# Shaping a minibinder for a Rieske protein

The target is a Rieske (2Fe-2S) protein, one of a family of iron-sulfur electron carriers. Its binding site combines a largely hydrophobic helix with neighbouring loops.

Target sequence: MGQWIEACGTDEISEGAMRSITLEGKEILLARASDRFYAAENRCPHMGARLSEGALAGTVVTCPRHGSRFALTDGKVIEWAKLPPIISKVSKMIRRPRGLLTFPVKVENGRISVEI

Starting minibinder, 82 residues long: NEEEEEEREYRTLKSLYFKERRFVREKIKKGEKLSAKELFKLFLKEMKKDKKEYKLFMRMVKKNPAYYEYLYDLVENMLRNQ

The two are predicted to dock like this:
């Protein structure tokens, strides 16, 4: 059973925007899409780039460093790292693609809370 | 030919990955507190000990600087995941 931790107000995240926030020592990505809020680990599973510095299109986040794409709804990998062919081959040998860890979100009285 | 060159480049980058991983892990195990930049510079010096491999790698970098950037990114990742 996890712990609900208050993150920020709903007005601190615009539609289509993301931000990073640290909760209990974890870097958490918060995103707003279609007036819903999503929470995930902020470090890309590929090489640890900050996802909050990337791009958000709908509920899909794109990593700024190598372009991995993940669905914020369930953390599934849509696309693993866009790298030149030789680099891509080595990268896949090093680590199998994995999904993004996501966290439950709730909104109460205009405040966003995340279950860690 | 093209296939032989690509295979050589793959083997070179793969070899350098394992050498870099070992090099970084040993520095961390000894308790050295080096930045990713400092550690990567030291690894480049280590890489030069194998002249053929270093020459091949630098040719790869001349063709595409992403090879250099990728090895650097690996150092940052290894340091972060300690």
């Amino acid at each position: 059973m996890g712990q609900w931790i208050e993150a920020c107000g709903t007005d601190e995240i615009s539609e289509g925007a993301m931000r990073s926030i640290t909760l209990e020592g974890k870097e958490i990505l918060l995103a707003r899409a279609s007036d819903r809020f999503y929470a995930a680990e902020n470090r890309c599973p590929h090489m640890g780039a900050r996802l909050s510095e990337g791009a958000l299109a709908g509920t899909v986040v794109t990593c700024p460093r190598h372009g991995s794409r993940f669905a914020l709804t369930d953390g599934k990998v849509i696309e693993w790292a866009k790298l030149p062919p030789i680099i891509s081959k080595v990268s896949k040998m090093i680590r199998r693609p994995r999904g993004l860890l996501t966290f439950p979100v709730k909104v109460e009285n205009g405040r966003i809370s995340v279950e860690i | 030919n093209e296939e032989e060159e690509e295979e050589r480049e793959y083997r070179t980058l793969k070899s350098l990955y394992f050498k870099e991983r070992r090099f970084v892990r040993e520095k961390i195990k000894k308790g050295e507190k080096l930045s990713a930049k400092e550690l990567f510079k030291l690894f480049l010096k280590e890489m030069k000990k194998d002249k053929k491999e270093y020459k091949l790698f630098m040719r790869m970098v001349k063709k595409n600087p992403a090879y250099y950037e990728y090895l650097y990114d690996l150092v940052e990742n290894m340091l972060r995941n300690q």

The target's helix presents Ile86, Ile87, Val90, Met93 and Ile94, while its loops supply Met47, His66, Arg43, Arg65 and Arg95. The binder meets them with helices 1 and 4.

All structures and binding outcomes here come from computation, not measurement. Each variant adds mutations to the best binder so far, called the template, which stays unchanged unless the variant improves on it.

## Glutamate 7 to serine, alanine 66 to glycine

Problem: What happens when side chains shrink in both interface helices?

Solution: The variant is predicted to bind worse. Ala66 rests against target Pro84, a contact glycine loses, and binder Leu74 leaves target Ile94. Glu7 only grazes target Lys89, and serine has no steady partner. Glycine may also loosen helix 4.

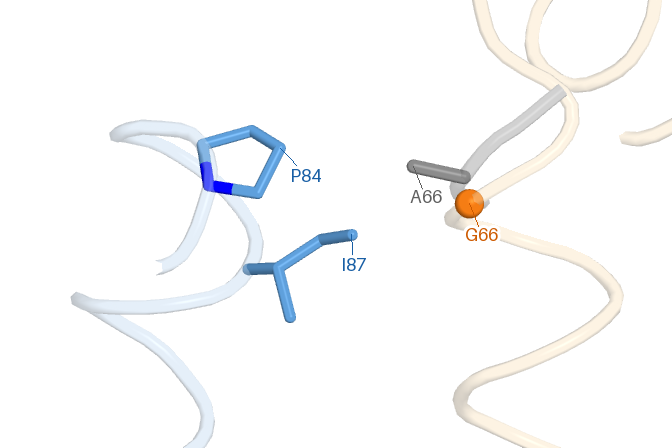
Alanine 66 to glycine near target Pro84 and Ile87, with the old side chain gray, the new orange and target residues blue. Throughout, dashed lines are the polar contacts of just the one model drawn; some don't hold up in repeat predictions, and the text doesn't count them.

## Asparagine 64 to leucine, asparagine 77 to alanine

Problem: How do nonpolar replacements fare in a loop and in helix 4?

Solution: Predicted binding is about the same. Leu64 settles against target Pro84, which asparagine only brushes. Ala77 still touches target Met47 but loses the hydrogen bond to its backbone. Gain and loss may cancel, and neither mutation is kept.

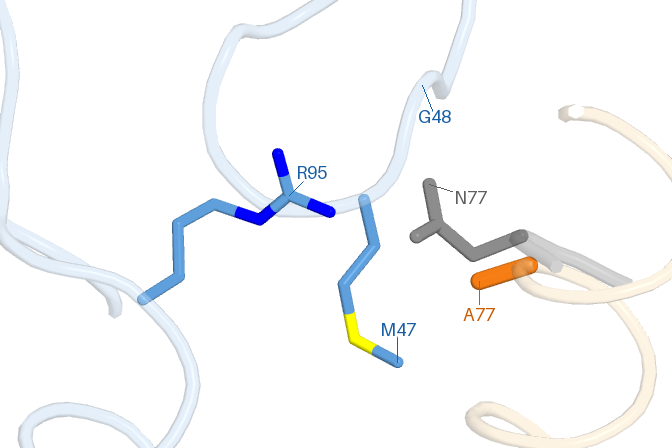
Asparagine 77 to alanine beside target Met47, Gly48 and Arg95.

## Tyrosine 70 to phenylalanine, asparagine 77 to aspartate

Problem: What if helix 4 loses a hydroxyl and gains a negative charge?

Solution: This variant is predicted to bind better and becomes the template. Phe70 keeps tyrosine's contacts with target Met47, Ile87 and Ser91 and adds Val90. Asp77 trades the backbone hydrogen bond for a salt bridge with target Arg95. A nonpolar ring suits hydrophobic neighbours and a carboxylate suits arginine, so either mutation could be responsible.

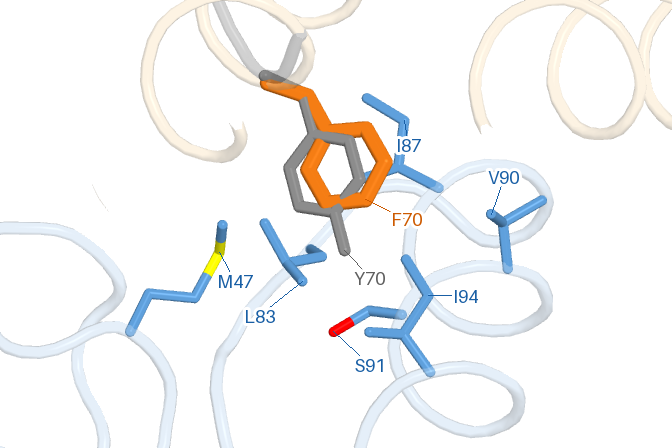
Tyrosine 70 to phenylalanine among target Met47, Ile87, Val90 and Ser91.

## Lysine 30 to alanine, leucine 74 to valine

Problem: Does side-chain length matter at these positions in helices 1 and 4?

Solution: The shortened pair is predicted to bind worse. Leu74 spans target Met47 and Ile94, whereas valine reaches only Met47, and helix 1 contacts shift. Position 30 has no steady target contact either way, making the lost reach the likelier cause.

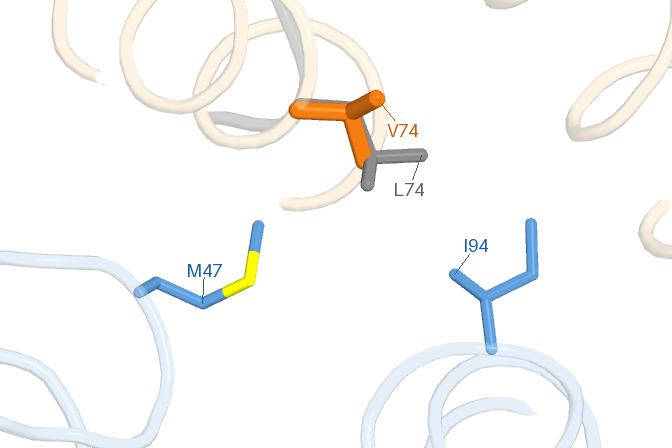
Leucine 74 to valine with target Met47 and Ile94.

## Glutamate 6 to tyrosine, phenylalanine 70 to valine

Problem: What follows from adding a ring to helix 1 and removing one from helix 4?

Solution: Binding is predicted to be far worse. Val70 retains only target Ile87, giving up Met47, Val90 and Ser91, which probably leaves the interface underfilled. Tyr6 simply takes over glutamate's contact with target Ile86.

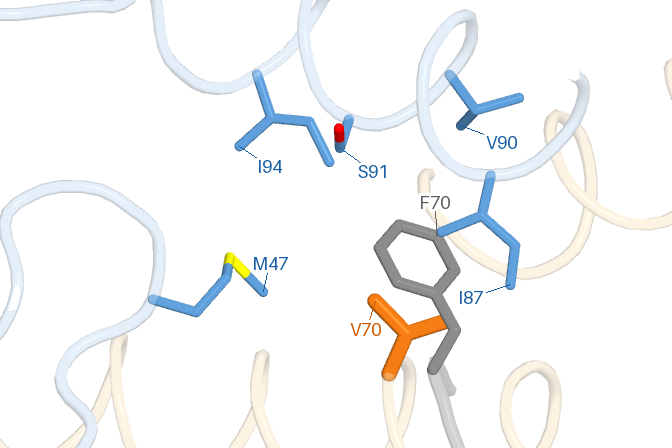
Phenylalanine 70 to valine among target Met47, Ile87, Val90 and Ser91.

## Glutamate 6 to asparagine, leucine 74 to lysine

Problem: Suppose helix 1 loses a charge while helix 4 gains one?

Solution: The variant is predicted to bind far worse, and no reliable placement on the target emerges. In the template, Glu6 touches target Ile86, and Leu74 meets target Met47 and Ile94. Burying lysine's charge between the latter residues is plausibly costly.

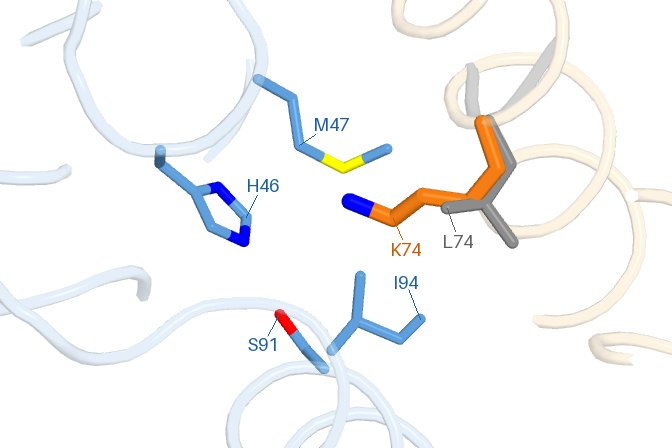
Leucine 74 to lysine, laid onto the template's pose, near target Met47 and Ile94.

## Glutamate 9 to glutamine, tyrosine 10 to methionine, arginine 80 to glutamate

Problem: Binder Arg80 lies near target Arg43, so what does reversing its charge do alongside these helix 1 mutations?

Solution: The combination is predicted to bind worse. Glu80 forms a salt bridge with target Arg43 but loses arginine's packing and its hydrogen bond to the target's Met47 backbone. Met10 exchanges target Val90 for Ile86, which position 9 still touches, and packing thins elsewhere. The new charge pair apparently cannot repay these losses.

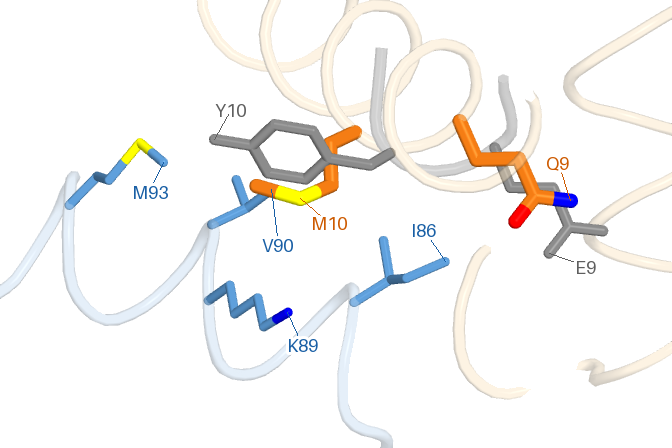
Tyrosine 10 to methionine and glutamate 9 to glutamine near target Ile86, Lys89 and Val90.

## Phenylalanine 18 to leucine, aspartate 73 to asparagine, aspartate 77 to asparagine

Problem: How does the binder respond to losing a ring in helix 1 and two charges in helix 4?

Solution: It is predicted to bind far worse. The salt bridges to target Arg65 and Arg95 disappear, along with the hydrogen bond to His66, and Leu18 loses target Met93. Neutral amides probably suit these basic loops poorly, though the missing ring may share the blame.

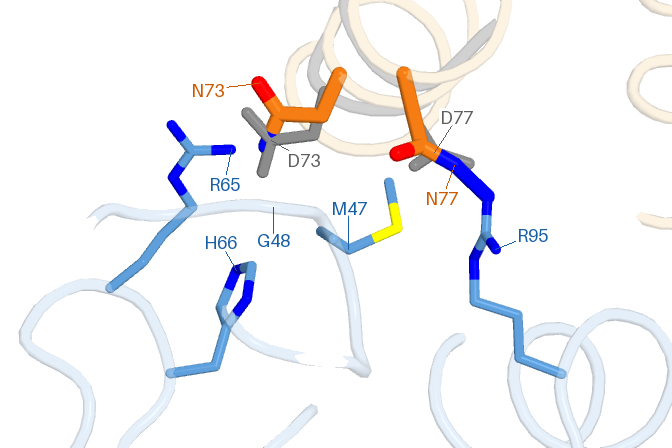
Aspartates 73 and 77 to asparagine near target Arg65, His66 and Arg95.

## Glutamate 76 to tyrosine, aspartate 77 to tyrosine

Problem: What do aromatic rings do in place of neighbouring acids on helix 4?

Solution: Worse binding is predicted. Tyr77 touches target Met47 and hydrogen bonds to Arg95, but the acids' salt bridges to target Arg65 and Arg95 are gone. Tyr76 only skims target Arg43 and Arg50. Bulk seems a poor substitute for charge here.

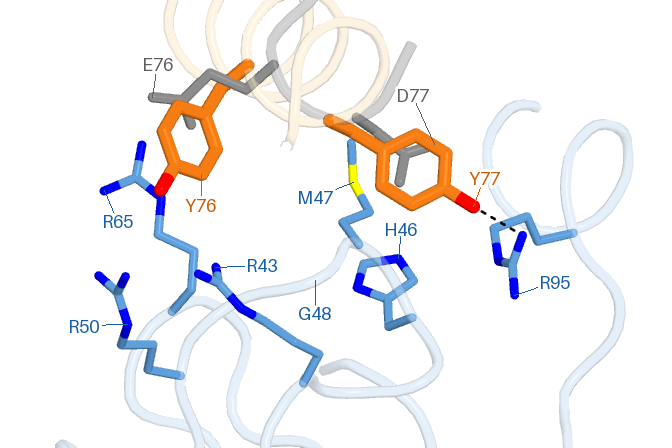
Glutamate 76 and aspartate 77 to tyrosine near target Met47, Arg65 and Arg95.

## Tyrosine 72 to arginine, glutamate 76 to aspartate, asparagine 81 to leucine

Problem: What comes of changing helix 4 around the interface's margin?

Solution: The result is predicted to bind better, and all three mutations enter the template. Asp76 preserves the salt bridge with target Arg65, position 72 still lacks a steady partner, and position 81 still only grazes target Arg95. Binder Asp73 and Arg80 even lose contacts with target Met47. The contacts do not explain this gain.

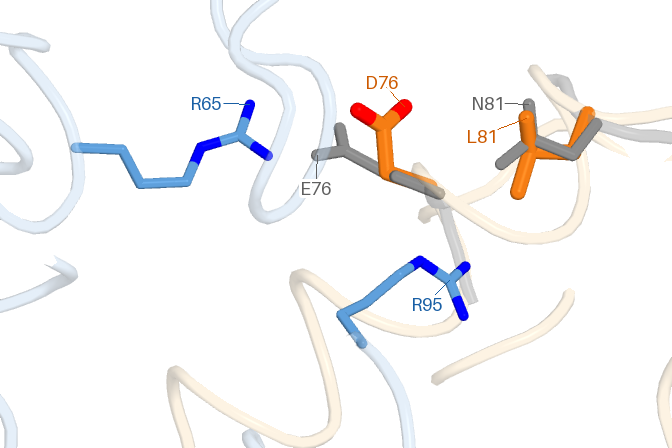
Glutamate 76 to aspartate and asparagine 81 to leucine with target Arg65 and Arg95.

## Phenylalanine 18 to tyrosine, arginine 80 to tyrosine

Problem: How does a new tyrosine in each interface helix fare?

Solution: This variant is predicted to bind worse. Tyr18 keeps target Met93, and Tyr80 keeps target Arg43 and Gly48 while removing the pairing of like charges. Nothing in these contacts accounts for the decline.

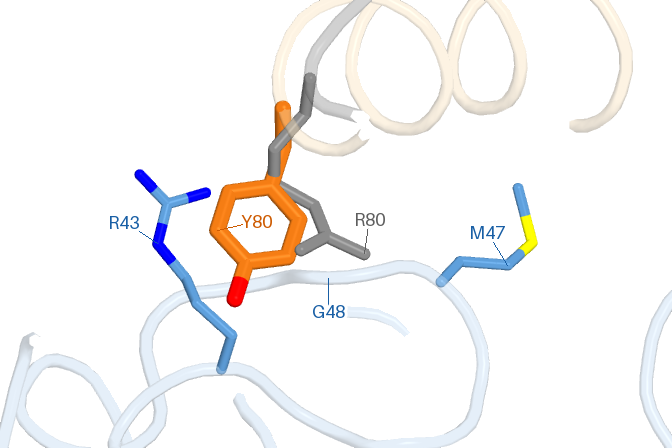
Arginine 80 to tyrosine beside target Arg43, Met47 and Gly48.

## Tyrosine 10 to lysine, arginine 80 to glycine

Problem: What if a helix 1 ring becomes a charged chain and a helix 4 side chain disappears?

Solution: Far worse binding is predicted. Lys10 keeps tyrosine's contacts with target Lys89 and Val90, but Gly80 loses the packing against target Arg43 and Gly48. Binder Phe70 also parts from target Met47, Val90 and Ile94, suggesting that the disturbance reaches the hydrophobic centre.

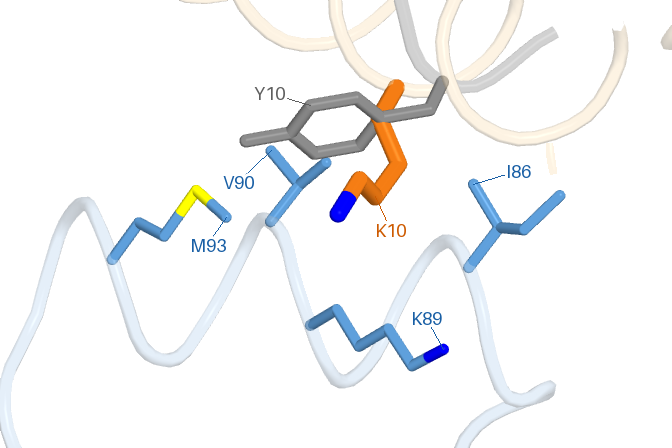
Tyrosine 10 to lysine near target Lys89 and Val90.

## Tyrosine 17 to alanine, aspartate 73 to glutamate

Problem: What happens on trimming a ring from helix 1 and lengthening an acid in helix 4?

Solution: The variant is predicted to bind better and becomes the template. Ala17 gives up tyrosine's packing against target Met93 and Ile94, but binder Tyr10 picks up the former and Phe18 the latter. Glu73, like aspartate, lies against target Arg65 and hydrogen bonds to His66. Less bulk and longer reach may together seat the helices more comfortably.

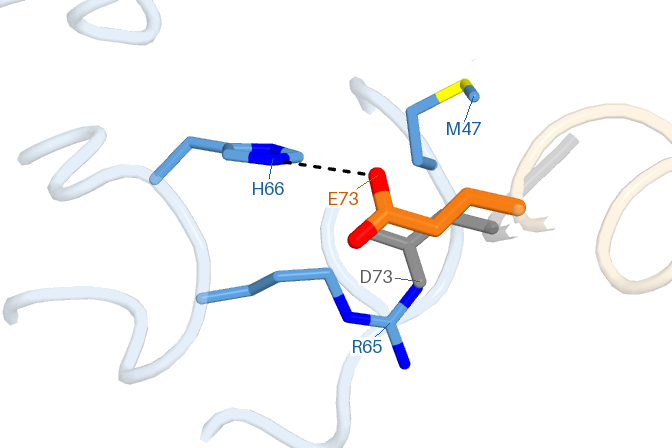
Aspartate 73 to glutamate with target Met47, Arg65 and His66.

## Arginine 21 to isoleucine, glutamate 73 to aspartate

Problem: How does a new hydrophobic residue in helix 1 combine with the shorter acid?

Solution: The pair is predicted to bind far worse. Ile21 reaches target Ile94, where arginine has no steady contact, but Asp73 loses the hydrogen bond to target His66. In this template, that bond may need glutamate's extra length.

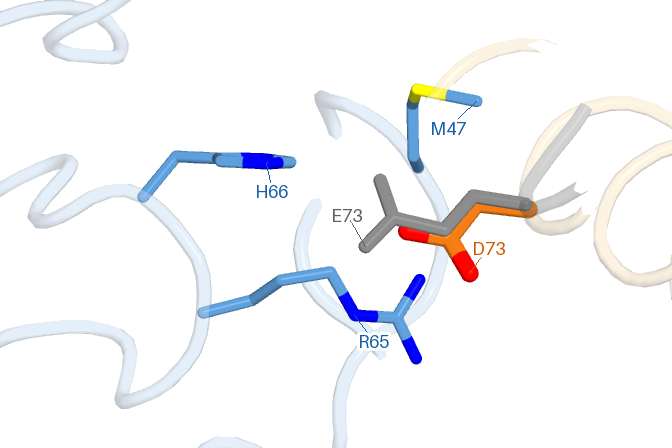
Glutamate 73 to aspartate with target Met47, Arg65 and His66.

## Tyrosine 10 to phenylalanine, glutamate 73 to aspartate

Problem: And if the shorter acid instead accompanies the loss of a helix 1 hydroxyl?

Solution: Predicted binding is worse. Phe10 preserves the contacts with target Lys89, Val90 and Met93, while Asp73 again misses target His66. Binder Arg80 also nears the like-charged target Arg95. Suspicion falls on position 73, although it never changes alone.

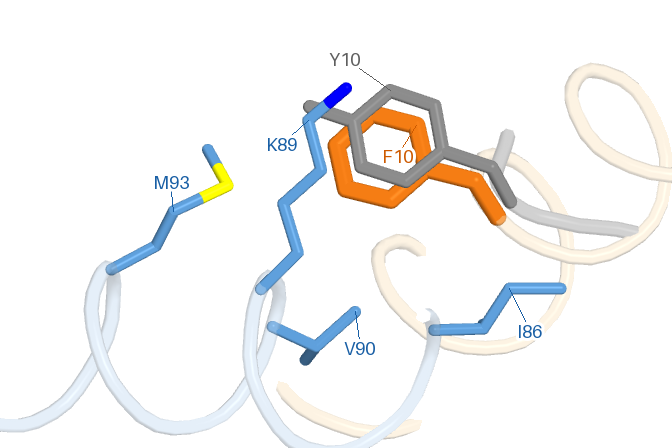
Tyrosine 10 to phenylalanine near target Lys89, Val90 and Met93.

## Glutamate 9 to histidine, alanine 17 to phenylalanine

Problem: What do rings bring to two lightly engaged positions on helix 1?

Solution: The variant is predicted to bind far worse, with no dependable arrangement of the complex. In the template, Glu9 brushes target Ile86, and Ala17 brushes target Val90 and Ile94. A ring at 17 might crowd this template, but earlier ones accommodate tyrosine there, so the cause is uncertain.

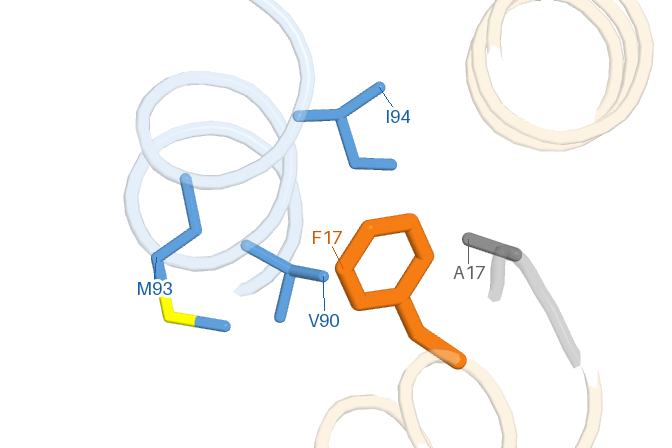
Alanine 17 to phenylalanine near target Val90, Met93 and Ile94.

## Alanine 17 to serine, methionine 78 to phenylalanine

Problem: What about a small polar residue in helix 1 and a ring in helix 4?

Solution: Binding is predicted to be far worse, and the binder sits differently. Ser17 loses alanine's light contacts, while position 78 grazes target Ile94 instead of Arg95. Either mutation could drive the shift.

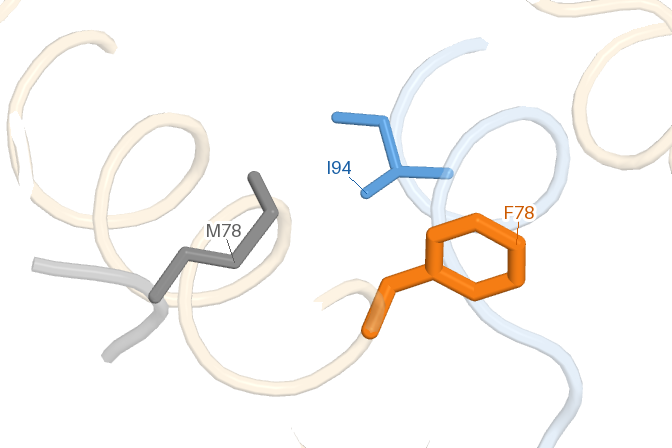
Methionine 78 to phenylalanine near target Ile94, with the old binder laid onto the new pose.

## Leucine 13 to valine, phenylalanine 70 to lysine

Problem: How does the interface's centre respond to a shorter side chain and a positive charge?

Solution: This variant is predicted to bind far worse and cannot be placed with confidence. In the template, Leu13 and Phe70 both cover target Ile87 and Val90. Shrinking one and charging the other probably dismantles that shared packing.

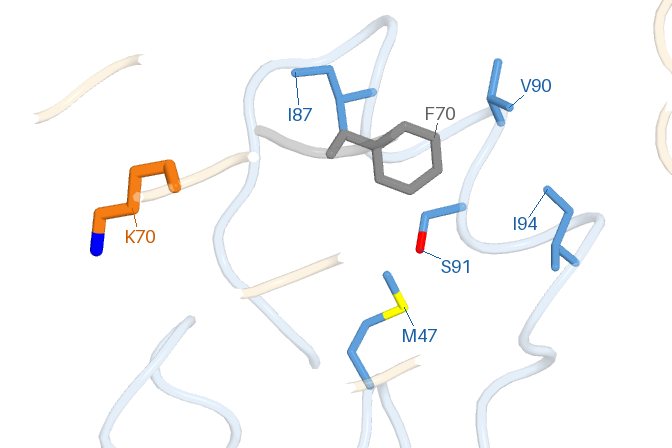
Phenylalanine 70 to lysine, laid onto the template's pose, among target Met47, Ile87 and Val90.

## Methionine 58 to lysine, glutamate 73 to aspartate, leucine 74 to isoleucine

Problem: What do two conservative helix 4 mutations do together with a new charge in helix 3?

Solution: The trio is predicted to bind worse. Asp73 only skims target Arg65 and His66, and Ile74 holds target Ile94 but loses Met47. Position 58 stays off the interface, so the helix 4 losses are the likelier explanation.

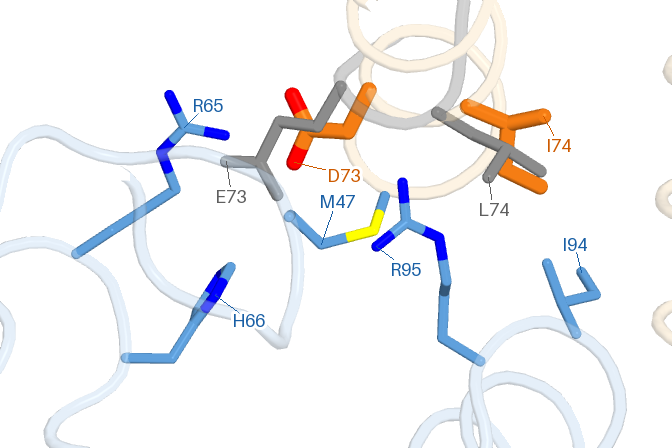
Glutamate 73 to aspartate and leucine 74 to isoleucine near target Met47, Arg65, His66 and Ile94.

## The final design

The best design is the template established by tyrosine 17 to alanine and aspartate 73 to glutamate, which also carries Phe70, Arg72, Asp76, Asp77 and Leu81. It is predicted to bind far better than the start, with a confidently modelled interface.

Final sequence: NEEEEEEREYRTLKSLAFKERRFVREKIKKGEKLSAKELFKLFLKEMKKDKKEYKLFMRMVKKNPAYYEFLRELVDDMLRLQ

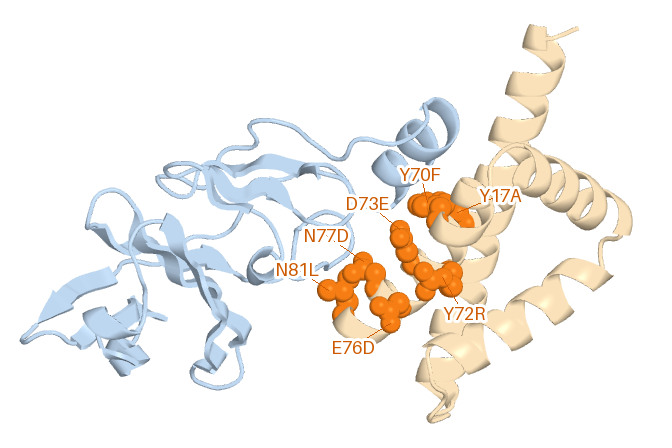
The final complex, with the target pale blue, the binder pale orange and side chains that differ from the start as orange spheres.

## What this target wants from a binder

The predictions favor a well-filled hydrophobic centre. Binder Tyr10, Leu13, Lys14, Phe18 and Tyr67 line the target's helix, while Phe70 and Leu74 bridge that helix and target Met47. Position 70 does best with a nonpolar ring, 74 with leucine's shape, and 17, in the final setting, with alanine.

Facing the loops, the predictions favor acids with suitable reach: Glu73 for target Arg65 and His66, and Asp77 for target Arg95 and the Gly48 backbone. Binder Arg80 appears worth keeping despite nearby target Arg43, since every variant replacing it is predicted to bind worse.

They disfavor smaller or charged side chains at 70 and 74, neutralizing the loop-facing acids, and shortening Glu73 in the final template. Because the mutations come in groups, each of these preferences remains an inference.